The site on this target posed a mixed chemical problem: a binder had to meet exposed strands bearing aromatic and aliphatic side chains while also accommodating the lysines and arginine around them. The target was a Phage-Barnase-EndoU-ColicinE5/D-RelE like nuclease 3 domain-containing protein from an unclassified Bacteriovorax, possibly a single domain of it, and the binder was a 77-residue miniprotein. All structures and changes in binding described here were computed, and none was measured.

Target sequence: MKPTSLSEIKISPANIGIALITKLEIDLVHVNYGLDCNTKKYKGKARSNFSEVEIANIFSSLEGLFLNPTGKKDEYLYFAYKIKYLKKFHLLAFCIHKNSINTAGIITLYKIKN

Starting binder sequence: MLIYIWVDVIELEDDSWVVTVYDGRTRDIIAELAEVPSEEAALEYARETVRETLGVDIEIERHPDHDGYYHYRVYRQ

Here is the predicted structure of the unmutated complex.
Amino acid sequence: MKPTSLSEIKISPANIGIALITKLEIDLVHVNYGLDCNTKKYKGKARSNFSEVEIANIFSSLEGLFLNPTGKKDEYLYFAYKIKYLKKFHLLAFCIHKNSINTAGIITLYKIKN
Amino acid sequence: MLIYIWVDVIELEDDSWVVTVYDGRTRDIIAELAEVPSEEAALEYARETVRETLGVDIEIERHPDHDGYYHYRVYRQ
């Protein structure tokens, strides 16, 4: 099981309606592995192998869309959207802290069946 | 007043499922996104979480969205 790693990536500004995003925070282990729902530990086998650059490119495809939050909790606005990447739908989930509205925290990027 | 509970259920390529539950009107998150092993498990997770959080039992009605993916929508009296 790989250790958790959080990185920050500057991106070309992406206007998603409620915010202009200029930076991403990404935990690649969380994105590529998935958590066991019982133990809250990462699974032993990766489900995917996205790179930070690949995730940034996928996020940047949201530029110009007017995205409404799909959820809110505490001081975070949450977004979970189906997006098309390389001809396949993915579920991209990210959050924005109300006091740091130019940074999107990438939560998950799942490959959707069919 | 009726309360809309939205249950989003999505199947992943690796045969796992993800579920999230929120108030359809306010978008307050009732159940954070969770990975479960089946569609039935997703619906059970939603029912249990709503019972724990709001104290109500819900009936979940399948409501396909406009591009062929399914969202579950519920009403509470």

In the starting model, binder Glu11 and Glu13 formed backbone hydrogen bonds with target Lys113 and Lys111, while binder Arg27 and Ile29 did so with target Lys72. Every replacement was made in the binder, on the best design then available, called the parent sequence.

The first design combined glutamate 11 to alanine, leucine 12 to alanine and isoleucine 29 to leucine, and predicted binding was greatly weakened relative to the parent sequence. No reliable complex emerged. The alanines could not supply the former salt bridge to target Lys113 or the same cover for target Tyr110, while leucine reshaped the side chain lying against target Gly71, Lys72, Lys73 and Tyr78.

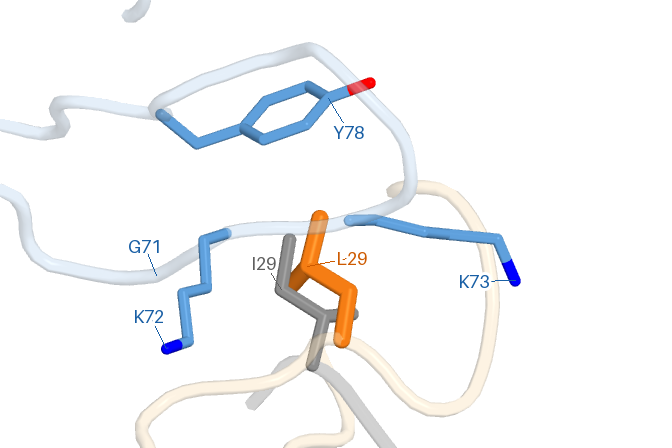
Isoleucine 29 to leucine beside target Gly71, Lys72, Lys73 and Tyr78, with the old side chain gray, the new one orange and target residues blue. Each close-up shows one of several predicted models, with close polar atoms joined by dashes; the description keeps to bonds found in a majority of the models.

With isoleucine 10 to threonine and glutamate 32 to phenylalanine, modelled binding appeared greatly enhanced, and both replacements entered the parent sequence. Binder Thr10, in the first strand, kept contact with target Ile112 but lost Leu91. In the third strand, position 32 exchanged a salt bridge to target Lys73 for contact with Thr70, Tyr78, Ala80, Ala93 and Ile107. Covering this largely nonpolar patch with a ring was the likeliest source of the gain, although neither replacement was tested alone.

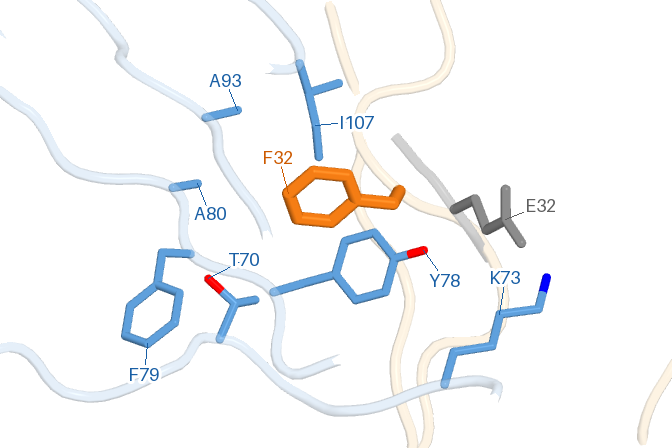
Glutamate 32 to phenylalanine with target Thr70, Lys73, Tyr78, Ala80, Ala93 and Ile107.

A design carrying glutamate 11 to lysine, leucine 12 to phenylalanine and phenylalanine 32 to tryptophan was predicted to underperform the parent sequence by a wide margin. Its placement was uncertain. Lysine put a like charge where glutamate had paired with target Lys113, and the larger side chains may have fitted poorly against target Tyr110 and the Tyr78 patch.

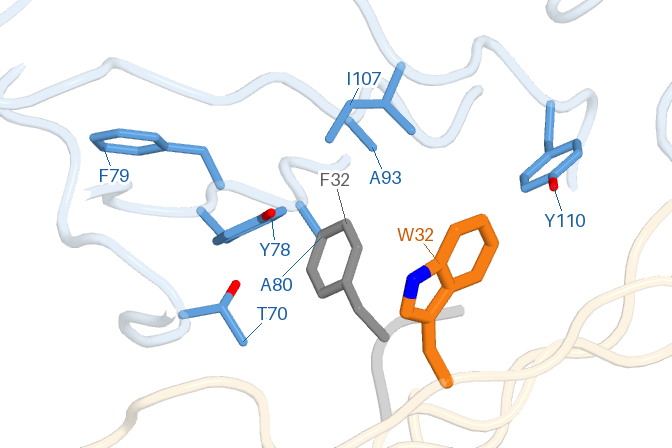
Phenylalanine 32 to tryptophan, laid onto the earlier pose, near target Thr70, Tyr78, Ala80, Ala93 and Ile107.

Following glutamate 35 to aspartate and aspartate 67 to glutamine, the target was expected to be bound far less well. Binder Asp35 still paired with target Lys43 and Arg47, but neutral Gln67 lost the loop's salt bridge and hydrogen bond to target Lys82. The binder shifted, and although its Asp8 and Thr10 picked up Lys82, its Arg27 and Asp28 let go of target Thr70 and Lys72. The new polar contacts apparently did not compensate.

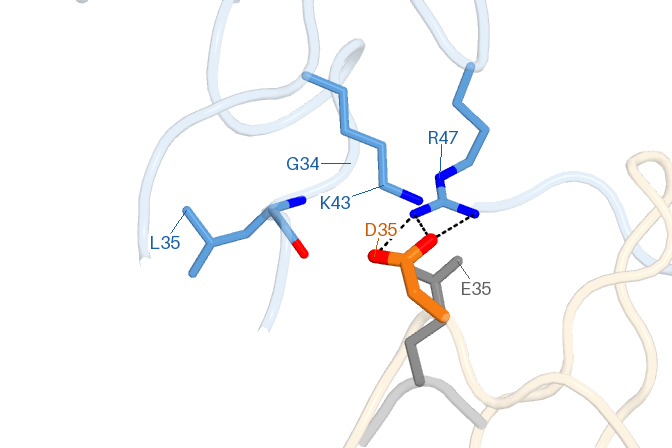
Glutamate 35 to aspartate near target Lys43 and Arg47, with the old binder laid onto the new pose.

For leucine 12 to isoleucine with glutamate 13 to aspartate, the prediction was much weaker binding. Binder Ile12 still met target Tyr110, but the shorter Asp13 lost both the salt bridge to target Lys88 and the backbone bond to Lys111. Binder Glu11 also lost its backbone bond to target Lys113. Conserving charge and nonpolar character was evidently not enough to preserve this backbone pairing.

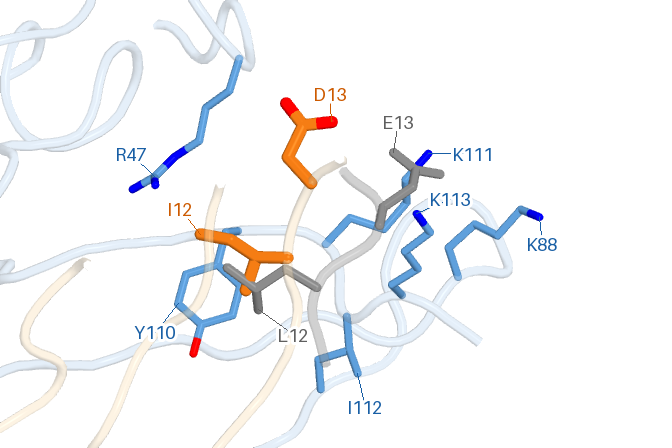
Leucine 12 to isoleucine and glutamate 13 to aspartate with target Lys88, Tyr110, Lys111 and Lys113.

In the presence of tryptophan 6 to lysine, tyrosine 22 to valine and arginine 27 to glycine, computed binding appeared enhanced, and all three were carried forward. Binder position 6 had no persistent target contact before or after, and Val22 only grazed target Thr70, against which the tyrosine had rested. Gly27 gave up a hydrogen bond to the Thr70 backbone but kept the main-chain bond to target Lys72. The contacts did not explain the gain, though removing an arginine beside a basic surface may have helped.

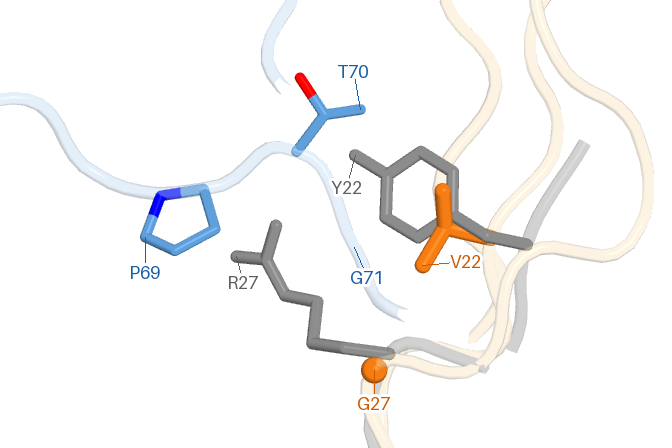
Arginine 27 to glycine and tyrosine 22 to valine near target Pro69, Thr70 and Gly71.

The design with aspartate 8 to glutamate and glutamate 13 to tyrosine fell far below the parent sequence in predicted binding. No dependable arrangement was found. Binder Asp8 had only brushed target Lys82, whereas Glu13 had engaged target Lys88 and Lys111, so the loss of its carboxylate was the more plausible cause.

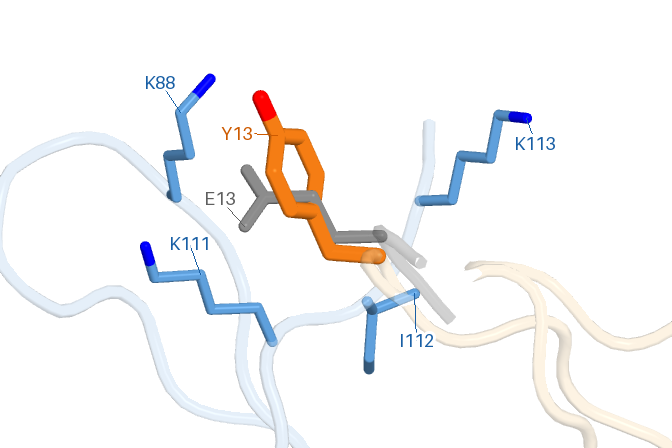
Glutamate 13 to tyrosine near target Lys88, Lys111, Ile112 and Lys113.

After aspartate 15 to tyrosine and serine 16 to glutamine, the target was predicted to be held much less well. The model could not settle on a complex. In the binder's second strand, Asp15 had formed a salt bridge with target Lys113 that tyrosine could not reproduce, and glutamine added bulk where Ser16 had lain just within reach of target Arg47.

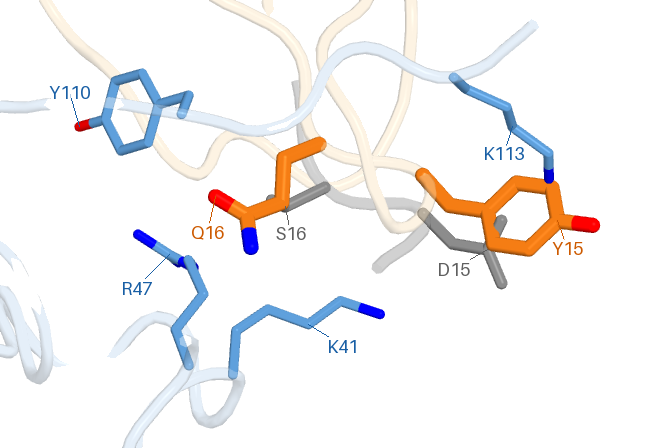
Aspartate 15 to tyrosine and serine 16 to glutamine, laid onto the earlier pose, near target Arg47, Tyr110 and Lys113.

With glutamate 13 to valine and valine 22 to leucine, predicted binding was sharply weakened. The binder had no well-defined position. Its Val22 had made only marginal contact with target Thr70, while a short, branched hydrocarbon at position 13 offered nothing to the charge of target Lys88.

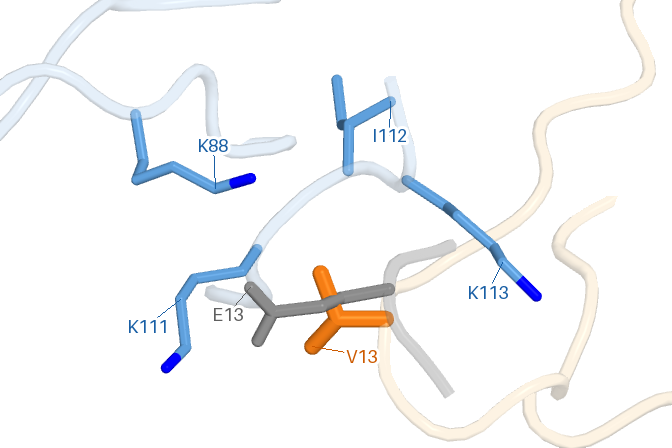
Glutamate 13 to valine near target Lys88, Lys111, Ile112 and Lys113.

When glutamate 13 to tyrosine was paired with isoleucine 29 to valine, modelled binding appeared greatly diminished. The complex was again unresolved. Besides removing the acid facing target Lys88, this design shortened the loop side chain that had covered target Gly71, Lys72 and Tyr78. Because tyrosine had already accompanied a large loss, little could be inferred about valine.

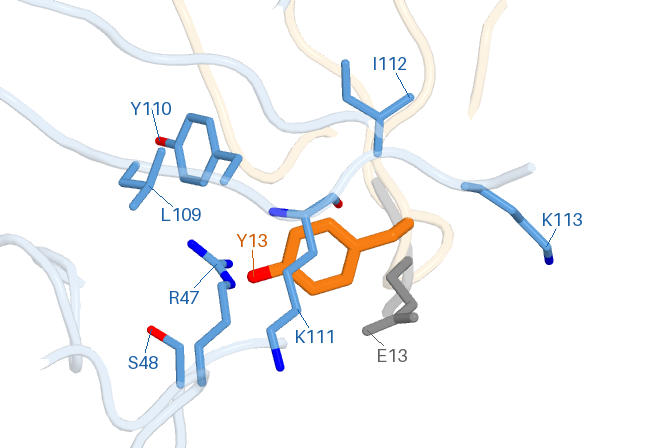
Glutamate 13 to tyrosine, laid onto the earlier pose, near target Arg47, Tyr110, Lys111 and Lys113.

The combination of serine 16 to aspartate and isoleucine 29 to phenylalanine was computed to underperform the parent sequence substantially. Binder Asp16 gained a salt bridge with target Arg47, but Phe29 retained only target Gly71 and lost the backbone bond to Lys72. Binder Phe32 also came away from target Thr70, Tyr78 and Ala93, suggesting that the bulkier loop residue disturbed the neighbouring ring.

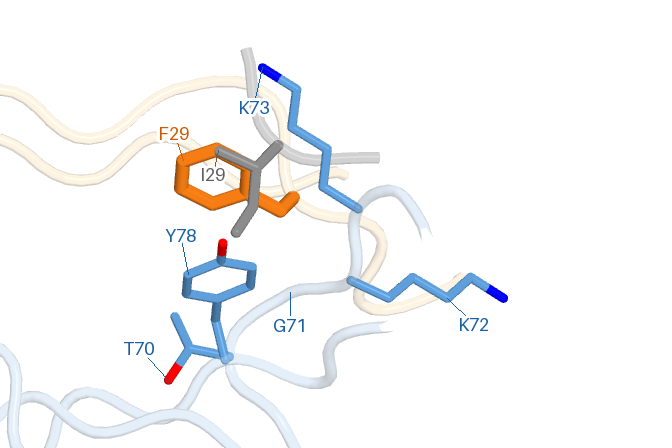
Isoleucine 29 to phenylalanine with target Gly71, Lys72, Lys73 and Tyr78.

Following serine 16 to asparagine and leucine 33 to phenylalanine, far poorer binding was expected. Binder Asn16 only skimmed target Lys43, while Phe33 reached beyond target Tyr110 to Ala80, Leu91, Ala93 and Thr108. However, binder Phe32 lost target Ala80, and binder Asp14 lost its salt bridge to target Arg47. The adjacent rings may have competed for one surface, and broader contact did not mean a better design.

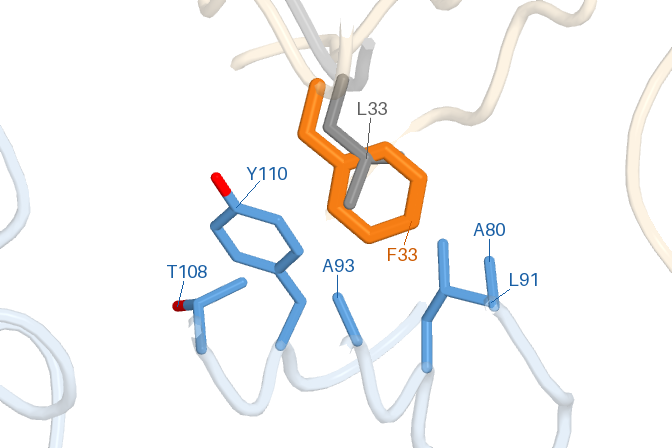
Leucine 33 to phenylalanine with target Ala80, Leu91, Ala93, Thr108 and Tyr110.

For glutamate 11 to lysine, glutamate 13 to glutamine and glycine 27 to alanine, the predicted result was severely weakened binding. No trustworthy complex was obtained. The charge facing target Lys113 was reversed and that facing Lys88 neutralized, which probably mattered, although the methyl added beside target Lys72 could also have contributed.

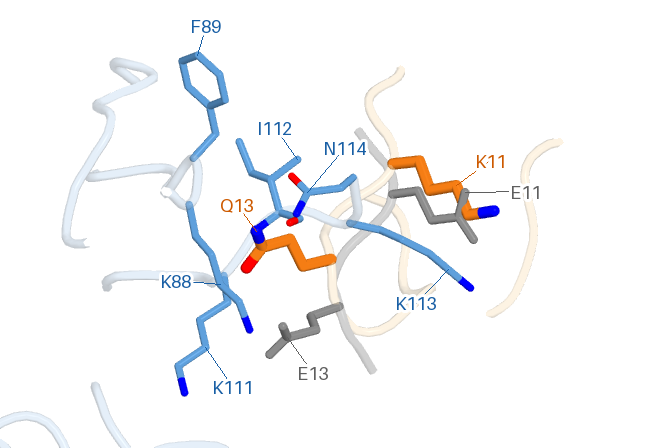
Glutamate 13 to glutamine and glutamate 11 to lysine, laid onto the earlier pose, near target Lys88, Lys111 and Lys113.

In the presence of isoleucine 29 to proline and glutamate 35 to alanine, computed binding appeared diminished. Proline, which has no amide hydrogen to donate, lost the backbone bond to target Lys72 and exchanged contact with Tyr78 for Pro69. Binder Ala35 traded the salt bridge to target Arg47 for a backbone hydrogen bond to Lys40. The binder moved, and its Gly27 and Asp28 also released target Lys72.

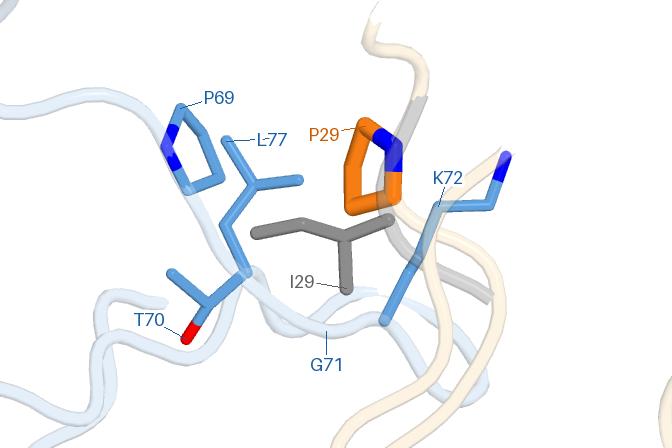
Isoleucine 29 to proline near target Pro69, Thr70, Gly71 and Lys72, with the old binder laid onto the new pose.

A design with isoleucine 30 to leucine and phenylalanine 32 to aspartate was predicted to underperform the parent sequence. Binder position 30 made no lasting target contact in either form. Asp32 scarcely reached target Tyr78 and left Thr70, Phe79, Ala80 and Ala93 untouched, consistent with a small, charged side chain being ill suited to this patch.

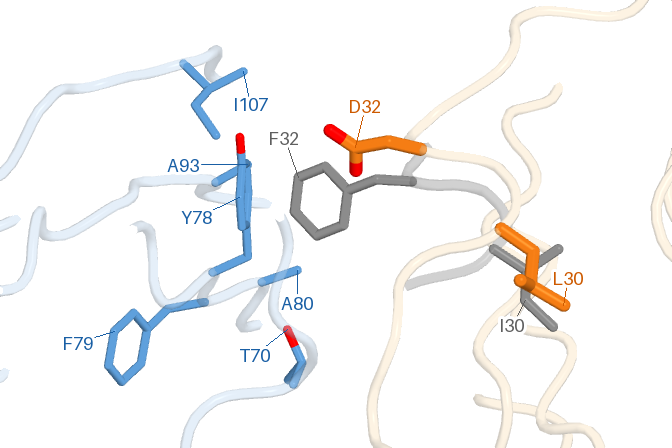
Phenylalanine 32 to aspartate and isoleucine 30 to leucine with target Thr70, Tyr78, Phe79, Ala80 and Ala93.

After glutamate 11 to alanine, valine 22 to alanine and phenylalanine 32 to tyrosine, the target was expected to be bound less well. Binder Ala11 kept the backbone bond to target Lys113 but lost the salt bridge, and Ala22 no longer reached target Thr70. Tyr32 stayed on the patch and hydrogen-bonded to the backbone of target Phe79, but lost Ala80. The decline could not be assigned to the added hydroxyl, since the missing charge was an equally plausible cause.

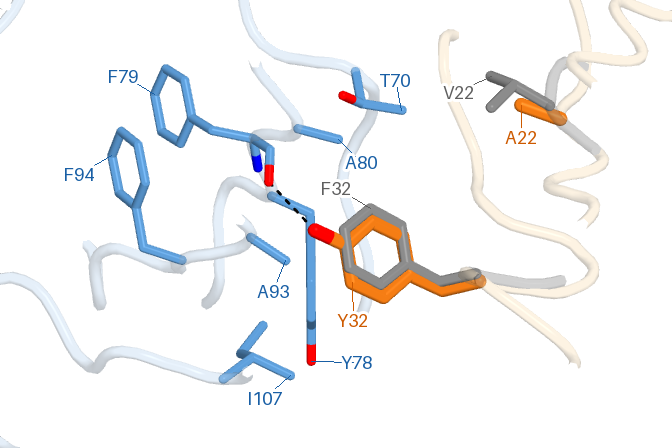
Phenylalanine 32 to tyrosine and valine 22 to alanine with target Thr70, Tyr78, Phe79, Ala93 and Ile107.

With phenylalanine 32 to methionine and leucine 33 to tryptophan, predicted binding was greatly weakened. The binder could not be placed with any assurance. Flexible methionine may have covered the target's Tyr78 patch less well than a flat ring, and tryptophan may have been too large where leucine had met target Tyr110.

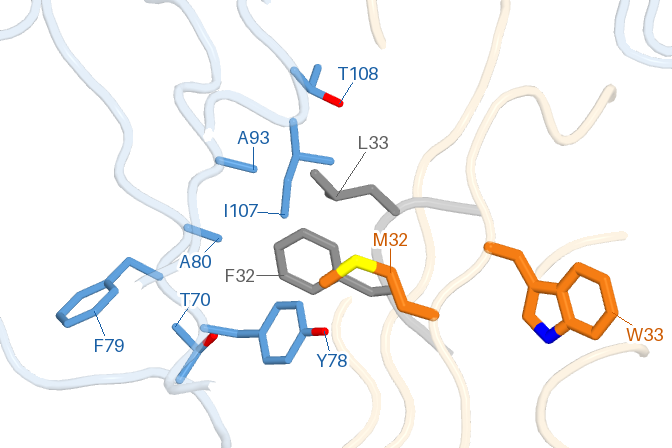
Phenylalanine 32 to methionine and leucine 33 to tryptophan near target Tyr78, Ala80, Ala93, Ile107 and Thr108.

In the presence of valine 9 to alanine and tyrosine 69 to threonine, modelled binding appeared enhanced, and both joined the parent sequence. Neither position, in the binder's first and fifth strands respectively, touched the target consistently before or after. The contacts therefore gave no explanation, and any effect on the binder's own fold remained conjecture.

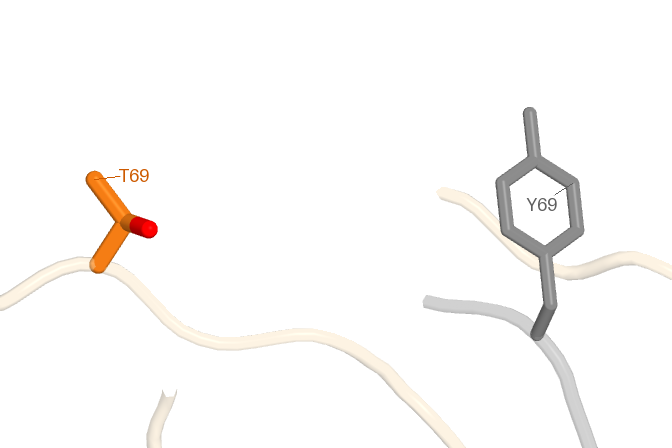
Tyrosine 69 to threonine, with the old binder laid onto the new pose and no target residue close enough to be drawn.

The design carrying aspartate 15 to tryptophan and phenylalanine 32 to isoleucine was predicted to fall far short of the parent sequence. Binder Trp15 lay against target Lys113 but could not form the salt bridge. Ile32 retained only target Tyr78 from the broad patch that the ring had covered, suggesting that nonpolar character alone was insufficient there.

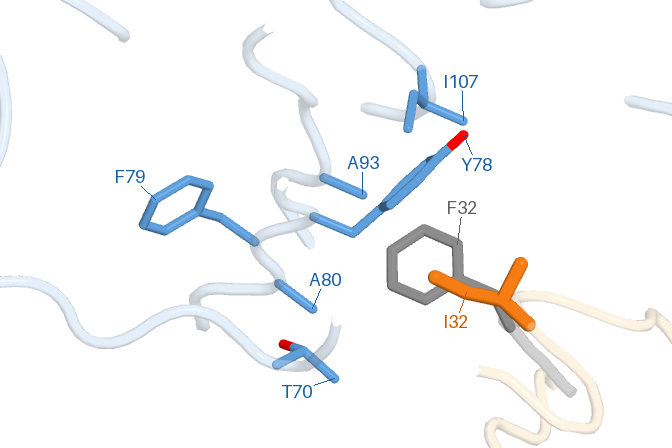
Phenylalanine 32 to isoleucine with target Thr70, Tyr78, Phe79, Ala80, Ala93 and Ile107.

The best design overall thus carried tryptophan 6 to lysine, valine 9 to alanine, isoleucine 10 to threonine, tyrosine 22 to valine, arginine 27 to glycine, glutamate 32 to phenylalanine and tyrosine 69 to threonine. Its interface was modelled with confidence, and it was predicted to bind far better than the starting binder.

Final binder sequence: MLIYIKVDATELEDDSWVVTVVDGRTGDIIAFLAEVPSEEAALEYARETVRETLGVDIEIERHPDHDGTYHYRVYRQ

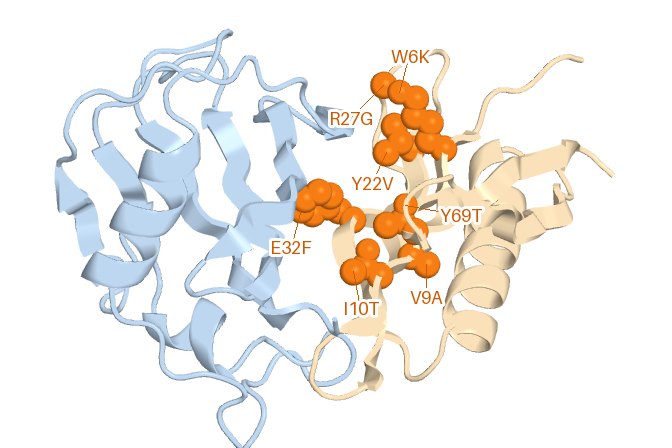
The final complex, with the target pale blue, the binder pale orange and side chains that differ from the start shown as orange spheres.

Taken together, the predictions favored phenylalanine at binder position 32, spanning target Thr70, Tyr78, Phe79, Ala80, Ala93 and Ile107. Around it they favored moderately sized aliphatic residues: binder Ile29 against target Gly71, Lys72 and Tyr78, and binder Leu12, Val18 and Leu33 against target Tyr110. They also favored acids facing the basic residues, with binder Glu11 and Asp15 at target Lys113, Glu13 at Lys88, Asp28 at Lys72, and Glu35 at Lys43 and Arg47. Backbone bonds to target Lys72, Lys111 and Lys113 were preserved in each improved design.

The predictions disfavored removing, reversing or shortening the acids at binder positions 11, 13, 15 and 35, adding rings at 12, 29 or 33, placing proline at 29, and exchanging Phe32 for any alternative tried. Because replacements always came in groups, these preferences remained inferences from recurring patterns and modelled contacts.